# Shaping a minibinder against a four helix bundle protein

The target is a four helix bundle protein from Flavobacteriales.

Target sequence: MKCNLEVWEVAHQLTIEVYELTKSFPKEELYGLTSQVRRSVSSVPTNIIEGQARQYKKEYIQFLYIAKGSIEETNYHLFLAKDLAYITEEQYLEL

Starting binder sequence: GDFEEPEDELDDEEDEEEIKRILLEILSAILQIYKLILEFRERGKDEDGDDEEDEEEKKEHKRFLKKIIKLYMKLKKEFNLQ

In silico complex, binder last:
Amino acid sequence: MKCNLEVWEVAHQLTIEVYELTKSFPKEELYGLTSQVRRSVSSVPTNIIEGQARQYKKEYIQFLYIAKGSIEETNYHLFLAKDLAYITEEQYLEL
Amino acid sequence: GDFEEPEDELDDEEDEEEIKRILLEILSAILQIYKLILEFRERGKDEDGDDEEDEEEKKEHKRFLKKIIKLYMKLKKEFNLQ
């Protein structure tokens, strides 16, 4: 149970970092990639906490799978931002 | 049903293992994303912020990265000790 809350906290902090990162995205993406990545990353902690509020573990599992999908979508959006050069092109290995 | 076994805990145990597995996958993806964010921030800072602010920001990012890794290892250990 404690790990559920700690994972939520980490996902929340990541959400904040993504919001700060996307402030540097071009304005023409405000309703495109910026909006999409902010929506997908914020869904991660949202679904974790919503699943935790359920009493049945199988319901929690379903919300966790939704959160997993959202974090994978976030990962793709950020890799796309890199390929579009919205994040600097300097070498960033290990990814 | 003819006879019943009190083995409902087997399903509950499987659910707990699945919860831990999904949380591990989420943490792993969070770690990958955060490393990408950190590399962007360290190499692509366009604004010359204060040197003091940079040092404090780097310390906060390192603490968060360590927190993610520690949580991942804690959860992985509990899954293996199962």
């Amino acid at each position: 149970m404690k790990c559920n809350l700690e994972v939520w906290e980490v996902a929340h902090q990541l959400t904040i970092e993504v919001y700060e990162l996307t402030k540097s995205f071009p304005k023409e993406e405000l309703y495109g990639l910026t909006s999409q990545v902010r929506r997908s990353v914020s869904s991660v902690p949202t679904n974790i906490i919503e699943g935790q509020a359920r009493q049945y573990k199988k319901e929690y599992i379903q919300f966790l799978y939704i959160a997993k999908g959202s974090i994978e979508e976030t990962n793709y959006h950020l890799f796309l931002a890199k390929d579009l050069a919205y994040i600097t092109e300097e070498q960033y290995l290990e990814l | 049903g003819d006879f019943e076994e009190p083995e409902d805990e087997l399903d509950d145990e499987e659910d707990e293992e699945e919860i831990k597995r999904i949380l591990l996958e989420i943490l792993s993806a969070i770690l990958q994303i955060y490393k990408l964010i950190l590399e962007f921030r360290e190499r692509g800072k366009d604004e010359d912020g204060d040197d003091e602010e940079d040092e404090e920001e780097k310390k906060e990012h390192k603490r968060f990265l360590k927190k993610i890794i520690k949580l991942y290892m804690k959860l992985k250990k509990e899954f293996n000790l199962q």

Every structure and outcome here is a computed prediction, and none has been tested in the lab.

## The centre of the interface and its margins

In the first trial, Gln32→Glu/His61→Ile/Gln82→Leu goes into the starting design, and predicted binding is essentially unchanged. None of these binder positions does much at the interface. Glu32 gives up a faint contact with target Asn75, residue 61 only grazes target Glu17 in either form, and residue 82 has no lasting partner. The swaps are dropped.

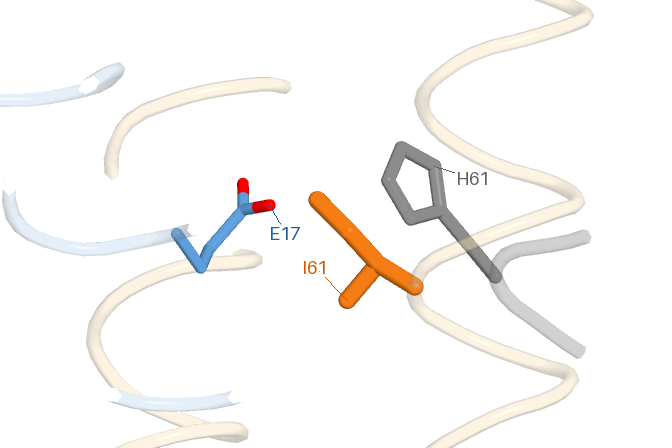
Binder His61→Ile near target Glu17, with the old side chain in gray, the new one in orange and the target's residues in blue. Dashes in these pictures mark polar contacts in a single prediction; the text counts only contacts that most of the models share.

Judged against the starting design, the Ile30→Thr/Ile33→Asn/Arg43→Lys variant's predicted hold is neither firmer nor looser, and it is not kept. On the binder's first helix, the smaller Thr30 retains target Val10 and Leu14 but loses Ala11 and Ile71. Binder Asn33 adds hydrogen bonding to the target backbone, which may offset the lost hydrophobic contact. Lys43 lets go of target Glu90 and Tyr92.

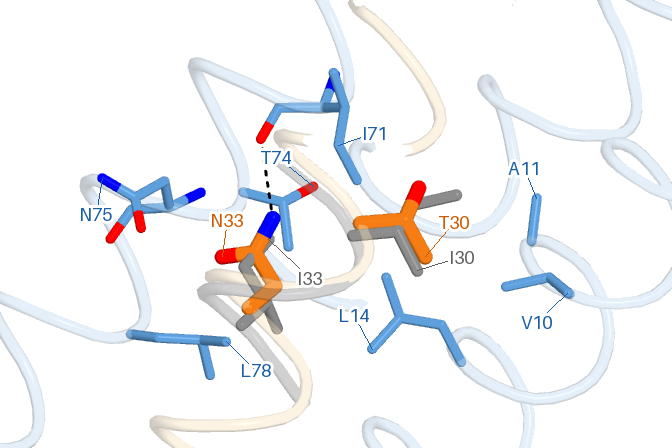
Binder Ile33→Asn and Ile30→Thr among target Val10, Leu14, Ile71 and Asn75.

With Leu27→Phe/Leu71→Ile/Glu78→Arg, the binder is predicted to bind less readily. Phe27 reaches target Val10 as well as Val7, but on the binder's second helix, Ile71 loses target Val7 and Arg78 leaves target Cys3. Salt bridges from that helix to target Glu6 and Glu9 also vanish, so a looser second helix may explain the setback.

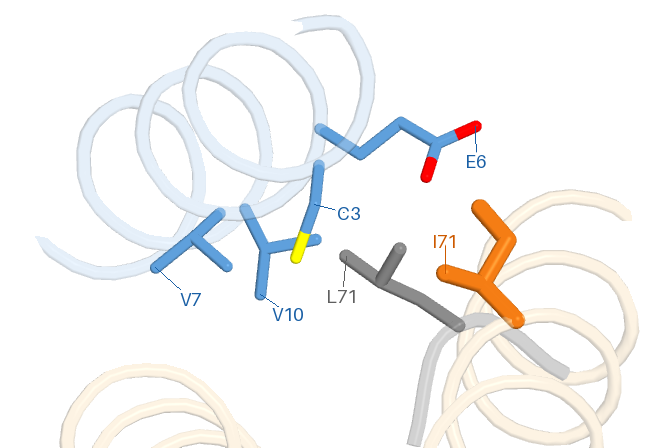
Binder Leu71→Ile beside target Cys3, Glu6, Val7 and Val10.

Predicted binding improves after Glu16→Asp/Phe40→Met/Leu71→Val. Binder Phe40 lies against target Leu21, Ile87 and Thr88, whereas Met40 settles among Leu21, Phe25, Ala81 and Lys82. Asp16 preserves the salt bridge to target Lys57, and Val71 keeps target Glu6 while losing Val7. Flexible methionine may fit its largely hydrophobic patch better than a rigid ring, though the trial does not isolate it. This becomes the best design so far.

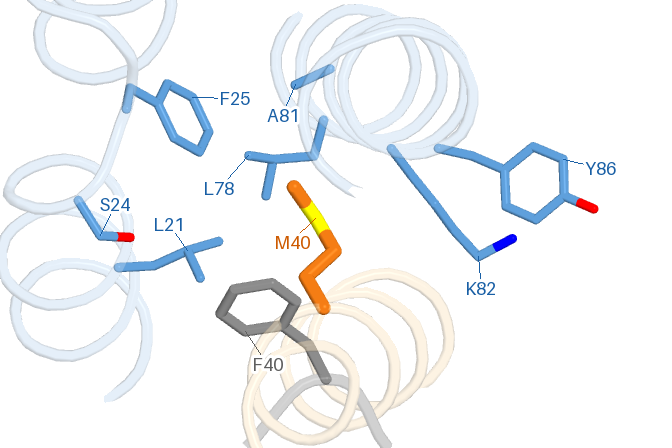
Binder Phe40→Met among target Leu21, Phe25, Ala81 and Lys82.

The predicted consequence of Ala29→Thr/Glu47→Ala/Asp48→Gln is preserved binding. Binder Thr29 extends beyond target Ile71 to Glu72 and Asn75, forming a hydrogen bond with Glu72, while the two loop swaps hardly engage the target. The extra contacts bring no clear benefit, and the variant is set aside.

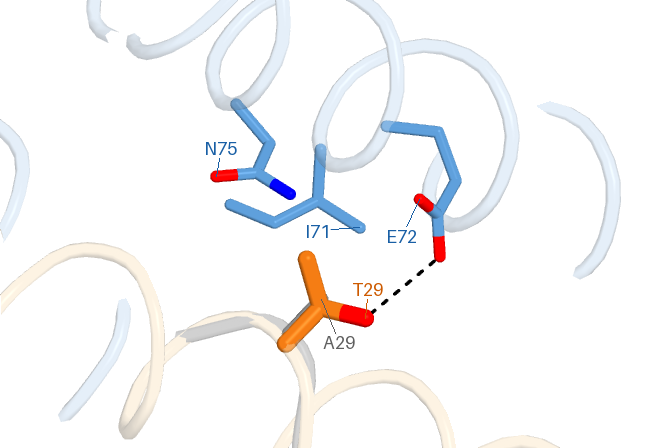
Binder Ala29→Thr beside target Ile71, Glu72 and Asn75.

## Charged flanks and their hydrophobic neighbours

Tyr34→Trp/Arg41→Lys/Val71→Asp renders the binder far less potent in predicted binding. Trp34 retains target Leu14 and Glu17 and adds Gln13, and Lys41 still pairs with target Glu17. Asp71, however, shifts from target Glu6 to Leu5, and binder Lys67 loses its salt bridge to target Glu9. Placing an acid beside this acidic stretch is a plausible cause, although tryptophan's bulk could contribute.

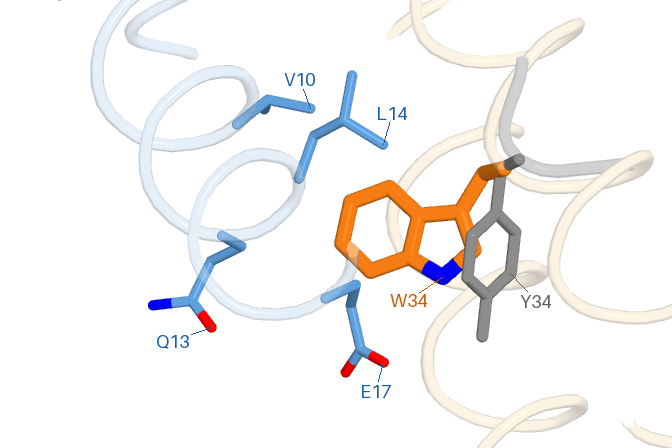
Binder Tyr34→Trp beside target Val10, Gln13, Leu14 and Glu17.

When Asp12→Gln/Leu23→Arg/Ile68→Val enters the best design so far, predicted binding weakens sharply. Binder Leu23 rests on target Val7 and Leu64, and arginine trades that hydrophobic contact for hydrogen bonds to target Asn4 and Tyr60. Gln12 loses the salt bridge to target Lys57, while Val68 meets target Val10. A long, charged side chain in leucine's greasy seat is probably the main cost.

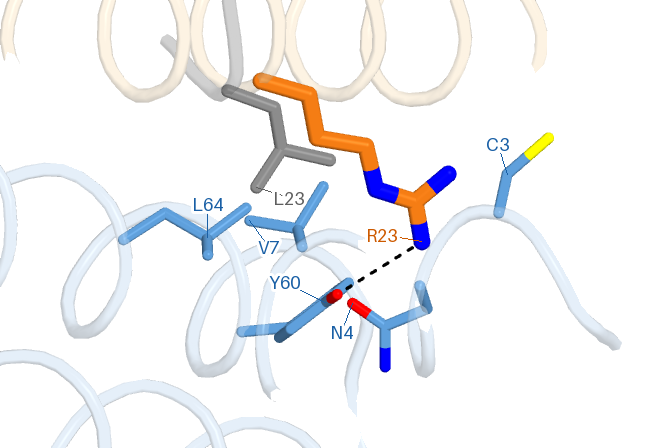
Binder Leu23→Arg among target Asn4, Val7, Tyr60 and Leu64.

Against the best design so far, the Asp15→Ile/Ile30→Leu/Leu36→Phe variant's modelled hold is much looser. Ile15 cannot form the salt bridge to target Lys58. Phe36 exchanges target Phe79 for Ile87, and nearby binder Glu39 loses its bridge to target Lys82. Leu30 touches the same residues as isoleucine, though with a different shape. Any of the three swaps could be responsible.

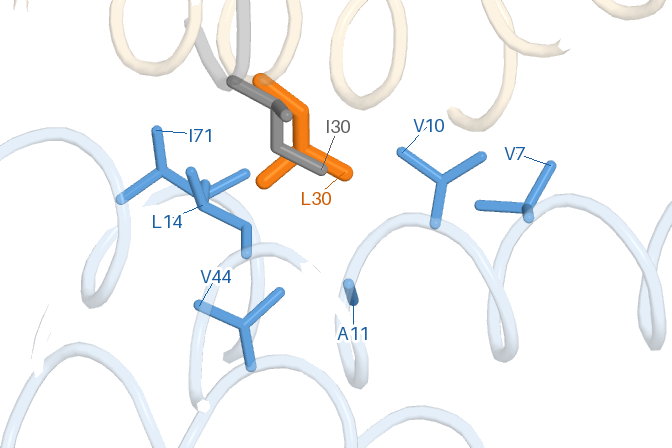
Binder Ile30→Leu among target Val10, Ala11, Leu14 and Ile71.

## Along the target helix from Ile71 to Lys82

Carrying Asp12→Val/Leu36→Ile/Glu78→Ala, the binder is expected to bind as before. Val12 forfeits the salt bridge to target Lys57, suggesting that this pairing is dispensable. Ile36 keeps target Leu78 and Lys82 but loses Phe79, and Ala78 gives up only glancing contacts with target Met1 and Cys3. The variant is not kept.

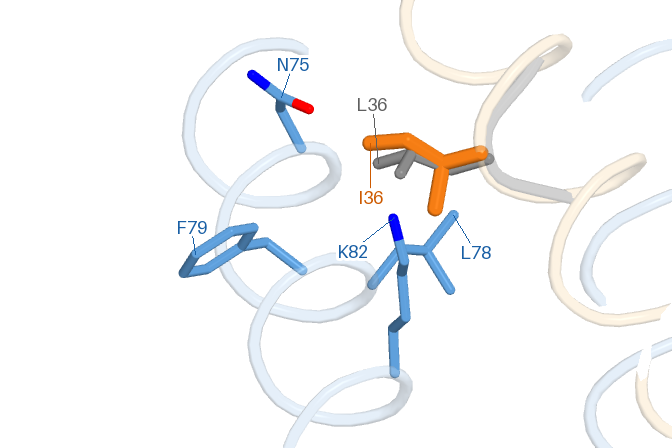
Binder Leu36→Ile beside target Asn75, Leu78, Phe79 and Lys82.

After Glu17→Lys/Ala29→Thr/Leu36→Ile, computed binding improves. Thr29 again hydrogen bonds to target Glu72 and reaches Asn75, Ile36 retains only target Leu78, and binder residue 17 has no stable target contact before or after. The swaps at 29 and 36 have each appeared in a neutral trial, so the gain may come from combining them or from the charge reversal at 17. The contacts do not settle it. All three swaps join the best design so far.

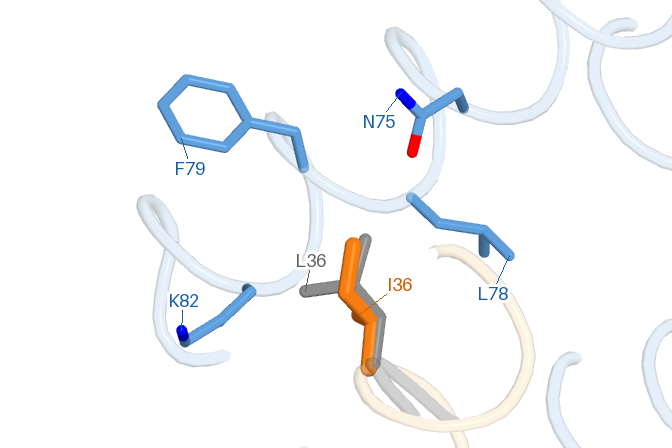
Binder Leu36→Ile with target Asn75, Leu78, Phe79 and Lys82 around it.

Asp2→Phe/Phe3→Asn/Ile33→Val results in preserved predicted binding and is not carried forward. The first two swaps sit in a binder loop with no lasting target contact. Val33 keeps isoleucine's partners, target Leu14, Ile71, Thr74 and Asn75, so this site appears to accept a slightly smaller branched side chain.

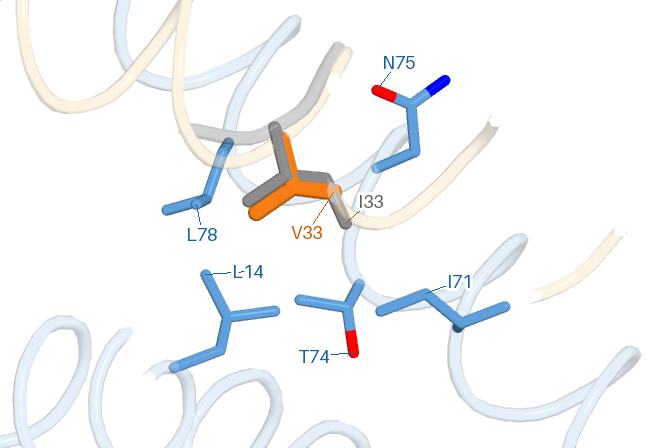
Binder Ile33→Val among target Leu14, Ile71, Thr74 and Asn75.

## The target face from Val10 to Leu21

Ile30→Leu/Ile33→Gln/Phe64→Tyr makes the design a far weaker predicted binder. Leu30 again keeps its neighbours, but Gln33 loses much of its packing despite a hydrogen bond to the backbone of target Ile71. Binder Phe64 covers target Val10, Gln13 and Leu14, whereas Tyr64 holds none of them. Added polarity on this hydrophobic surface may be costly, as may leucine's shape.

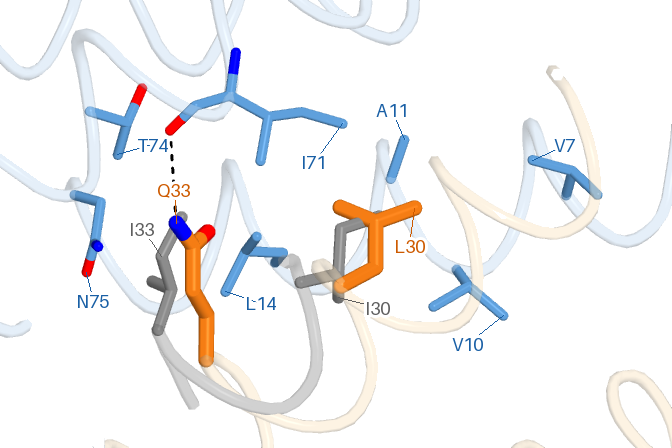
Binder Ile30→Leu and Ile33→Gln among target Val10, Leu14, Ile71 and Asn75.

When Tyr34→Asn/Glu39→Ser/Met40→Asn is introduced, predicted binding weakens. Asn34 no longer reaches target Leu14 and Glu17, and Ser39 loses the salt bridge to target Lys82. Asn40 meets target Leu21 and Ile87 but abandons Phe25, Ala81 and Lys82. These short polar side chains probably cover too little of the surface.

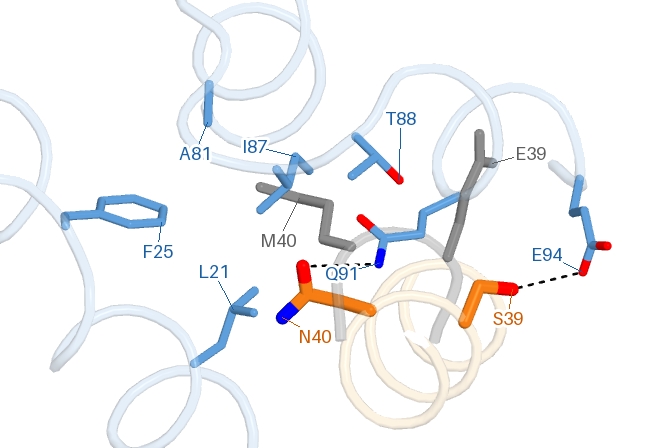
Binder Met40→Asn and Glu39→Ser near target Leu21, Phe25, Ile87 and Gln91.

Compared with the best design so far, the Ile19→Leu/Phe64→Lys/Glu78→Ile variant has a much looser predicted hold. Leu19 loses target Ile61, while Ile78 gains contact with target Met1 and Cys3. Lys64 forms a salt bridge to target Glu17 but leaves the patch that phenylalanine covers. Both replacements of binder Phe64 vacate this patch and accompany large losses, which suggests that covering it matters.

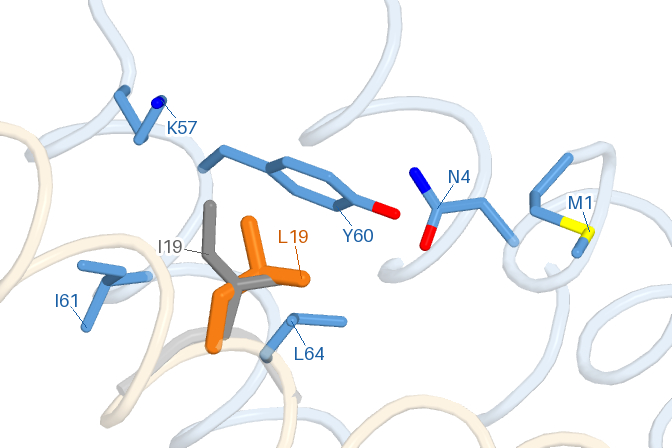
Binder Ile19→Leu among target Lys57, Tyr60, Ile61 and Leu64.

## The groove between the target helices and its rim

With Glu25→Gln/Thr29→Val/Arg43→Tyr, the binder is predicted to bind about as readily as before. Gln25 stays against target Lys68 without the salt bridge, Val29 keeps threonine's neighbours without the hydrogen bond to target Glu72, and Tyr43 leaves target Thr88. Neither polar bond seems essential, so position 29 may mainly fill space. The swaps are dropped.

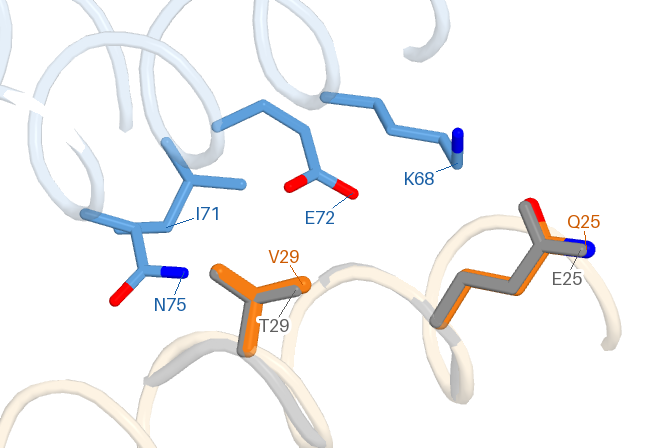
Binder Thr29→Val and Glu25→Gln beside target Lys68, Ile71, Glu72 and Asn75.

Modelled binding deteriorates severely after Ile30→Leu/Ile36→Val/Leu75→Ser. Val36 falls short of target Leu78, and Ser75 only brushes target Cys3, so hydrophobic contact thins on both binder helices. Leu30 again keeps its partners, yet every trial containing it fares far worse. Its branching may fit poorly, although it is never tested alone.

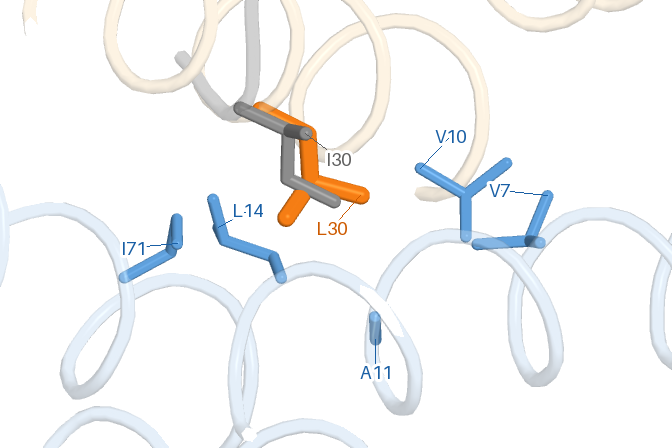
Binder Ile30→Leu among target Val7, Val10, Ala11, Leu14 and Ile71.

The computed consequence of Ile30→His/Ile37→Glu/Lys67→His is greatly weakened binding. His30 puts a polar ring among target Val10, Ala11, Leu14 and Ile71. Glu37 gives up target Leu21 and Leu78 and brings its negative charge close to target Glu17. His67 loses the salt bridge to target Glu9. Each change plausibly hurts.

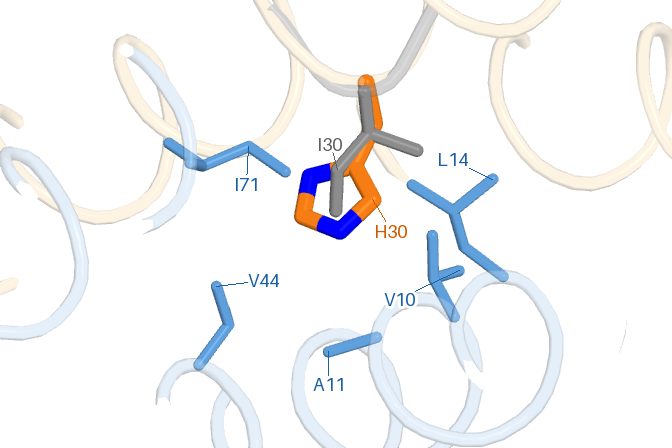
Binder Ile30→His among target Val10, Ala11, Leu14, Val44 and Ile71.

Ile22→Leu/Leu23→Gln/Glu39→Thr leaves the binder neither more nor less potent in predicted binding, and is not adopted. Leu22 keeps target Leu64 and Tyr65 but loses Lys68, and Thr39 drops the salt bridge to target Lys82. Gln23 loses target Leu64 and hydrogen bonds to Tyr60. Unlike arginine, it is uncharged and stays against target Val7, which may be why it is tolerated.

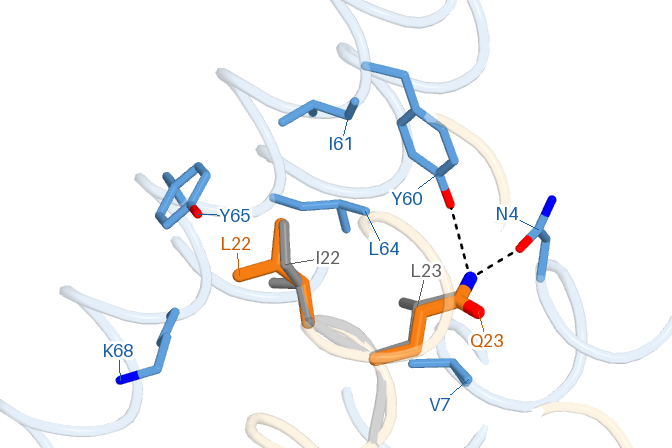
Binder Ile22→Leu and Leu23→Gln near target Val7, Tyr60, Leu64 and Tyr65.

## The whole interface

The best design overall combines Glu16→Asp/Phe40→Met/Leu71→Val with Glu17→Lys/Ala29→Thr/Leu36→Ile, and is predicted to bind far better than the start.

Final binder sequence: GDFEEPEDELDDEEDDKEIKRILLEILSTILQIYKIILEMRERGKDEDGDDEEDEEEKKEHKRFLKKIIKVYMKLKKEFNLQ

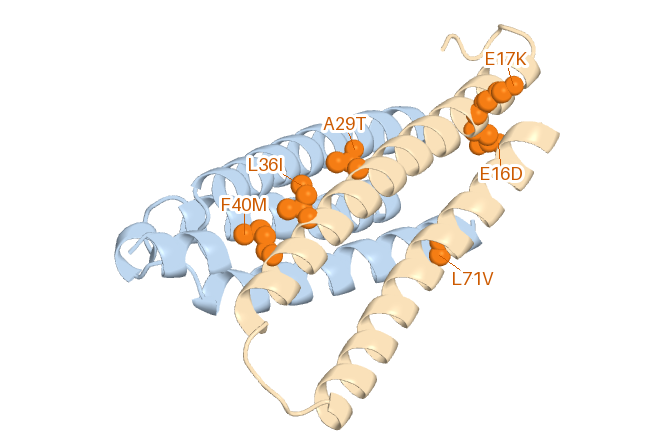
The final complex, with the target in pale blue, the binder in pale orange and the side chains that differ from the start as orange spheres.

Because swaps always come in groups, lessons about single positions are inferences. The predictions favor a hydrophobic stripe along the binder's first helix, through positions 19, 22, 23, 26, 27, 30, 33, 36, 37 and 40. Position 30 looks especially selective, preferring a side chain that branches next to the backbone, as isoleucine and threonine do. Position 33 accepts compact isoleucine, valine or asparagine, and 29 takes threonine or valine. Methionine is favored at 40, tyrosine at 34, and leucine or isoleucine at 36. On the second helix, Phe64 is favored over the target's Val10 and Leu14.

Around this core, the favored design sets acids opposite target Lys57, Lys58, Lys68 and Lys82, and bases opposite target Glu6, Glu9 and Glu17, though the salt bridges from binder positions 12, 25 and 39 each appear expendable. The predictions argue against giving the binder leucine or histidine at 30, arginine at 23, glutamine at 33, acids at 37 or 71, and tyrosine or lysine at 64. They favor keeping the hydrophobic surface snugly covered over trading that cover for a new hydrogen bond or salt bridge.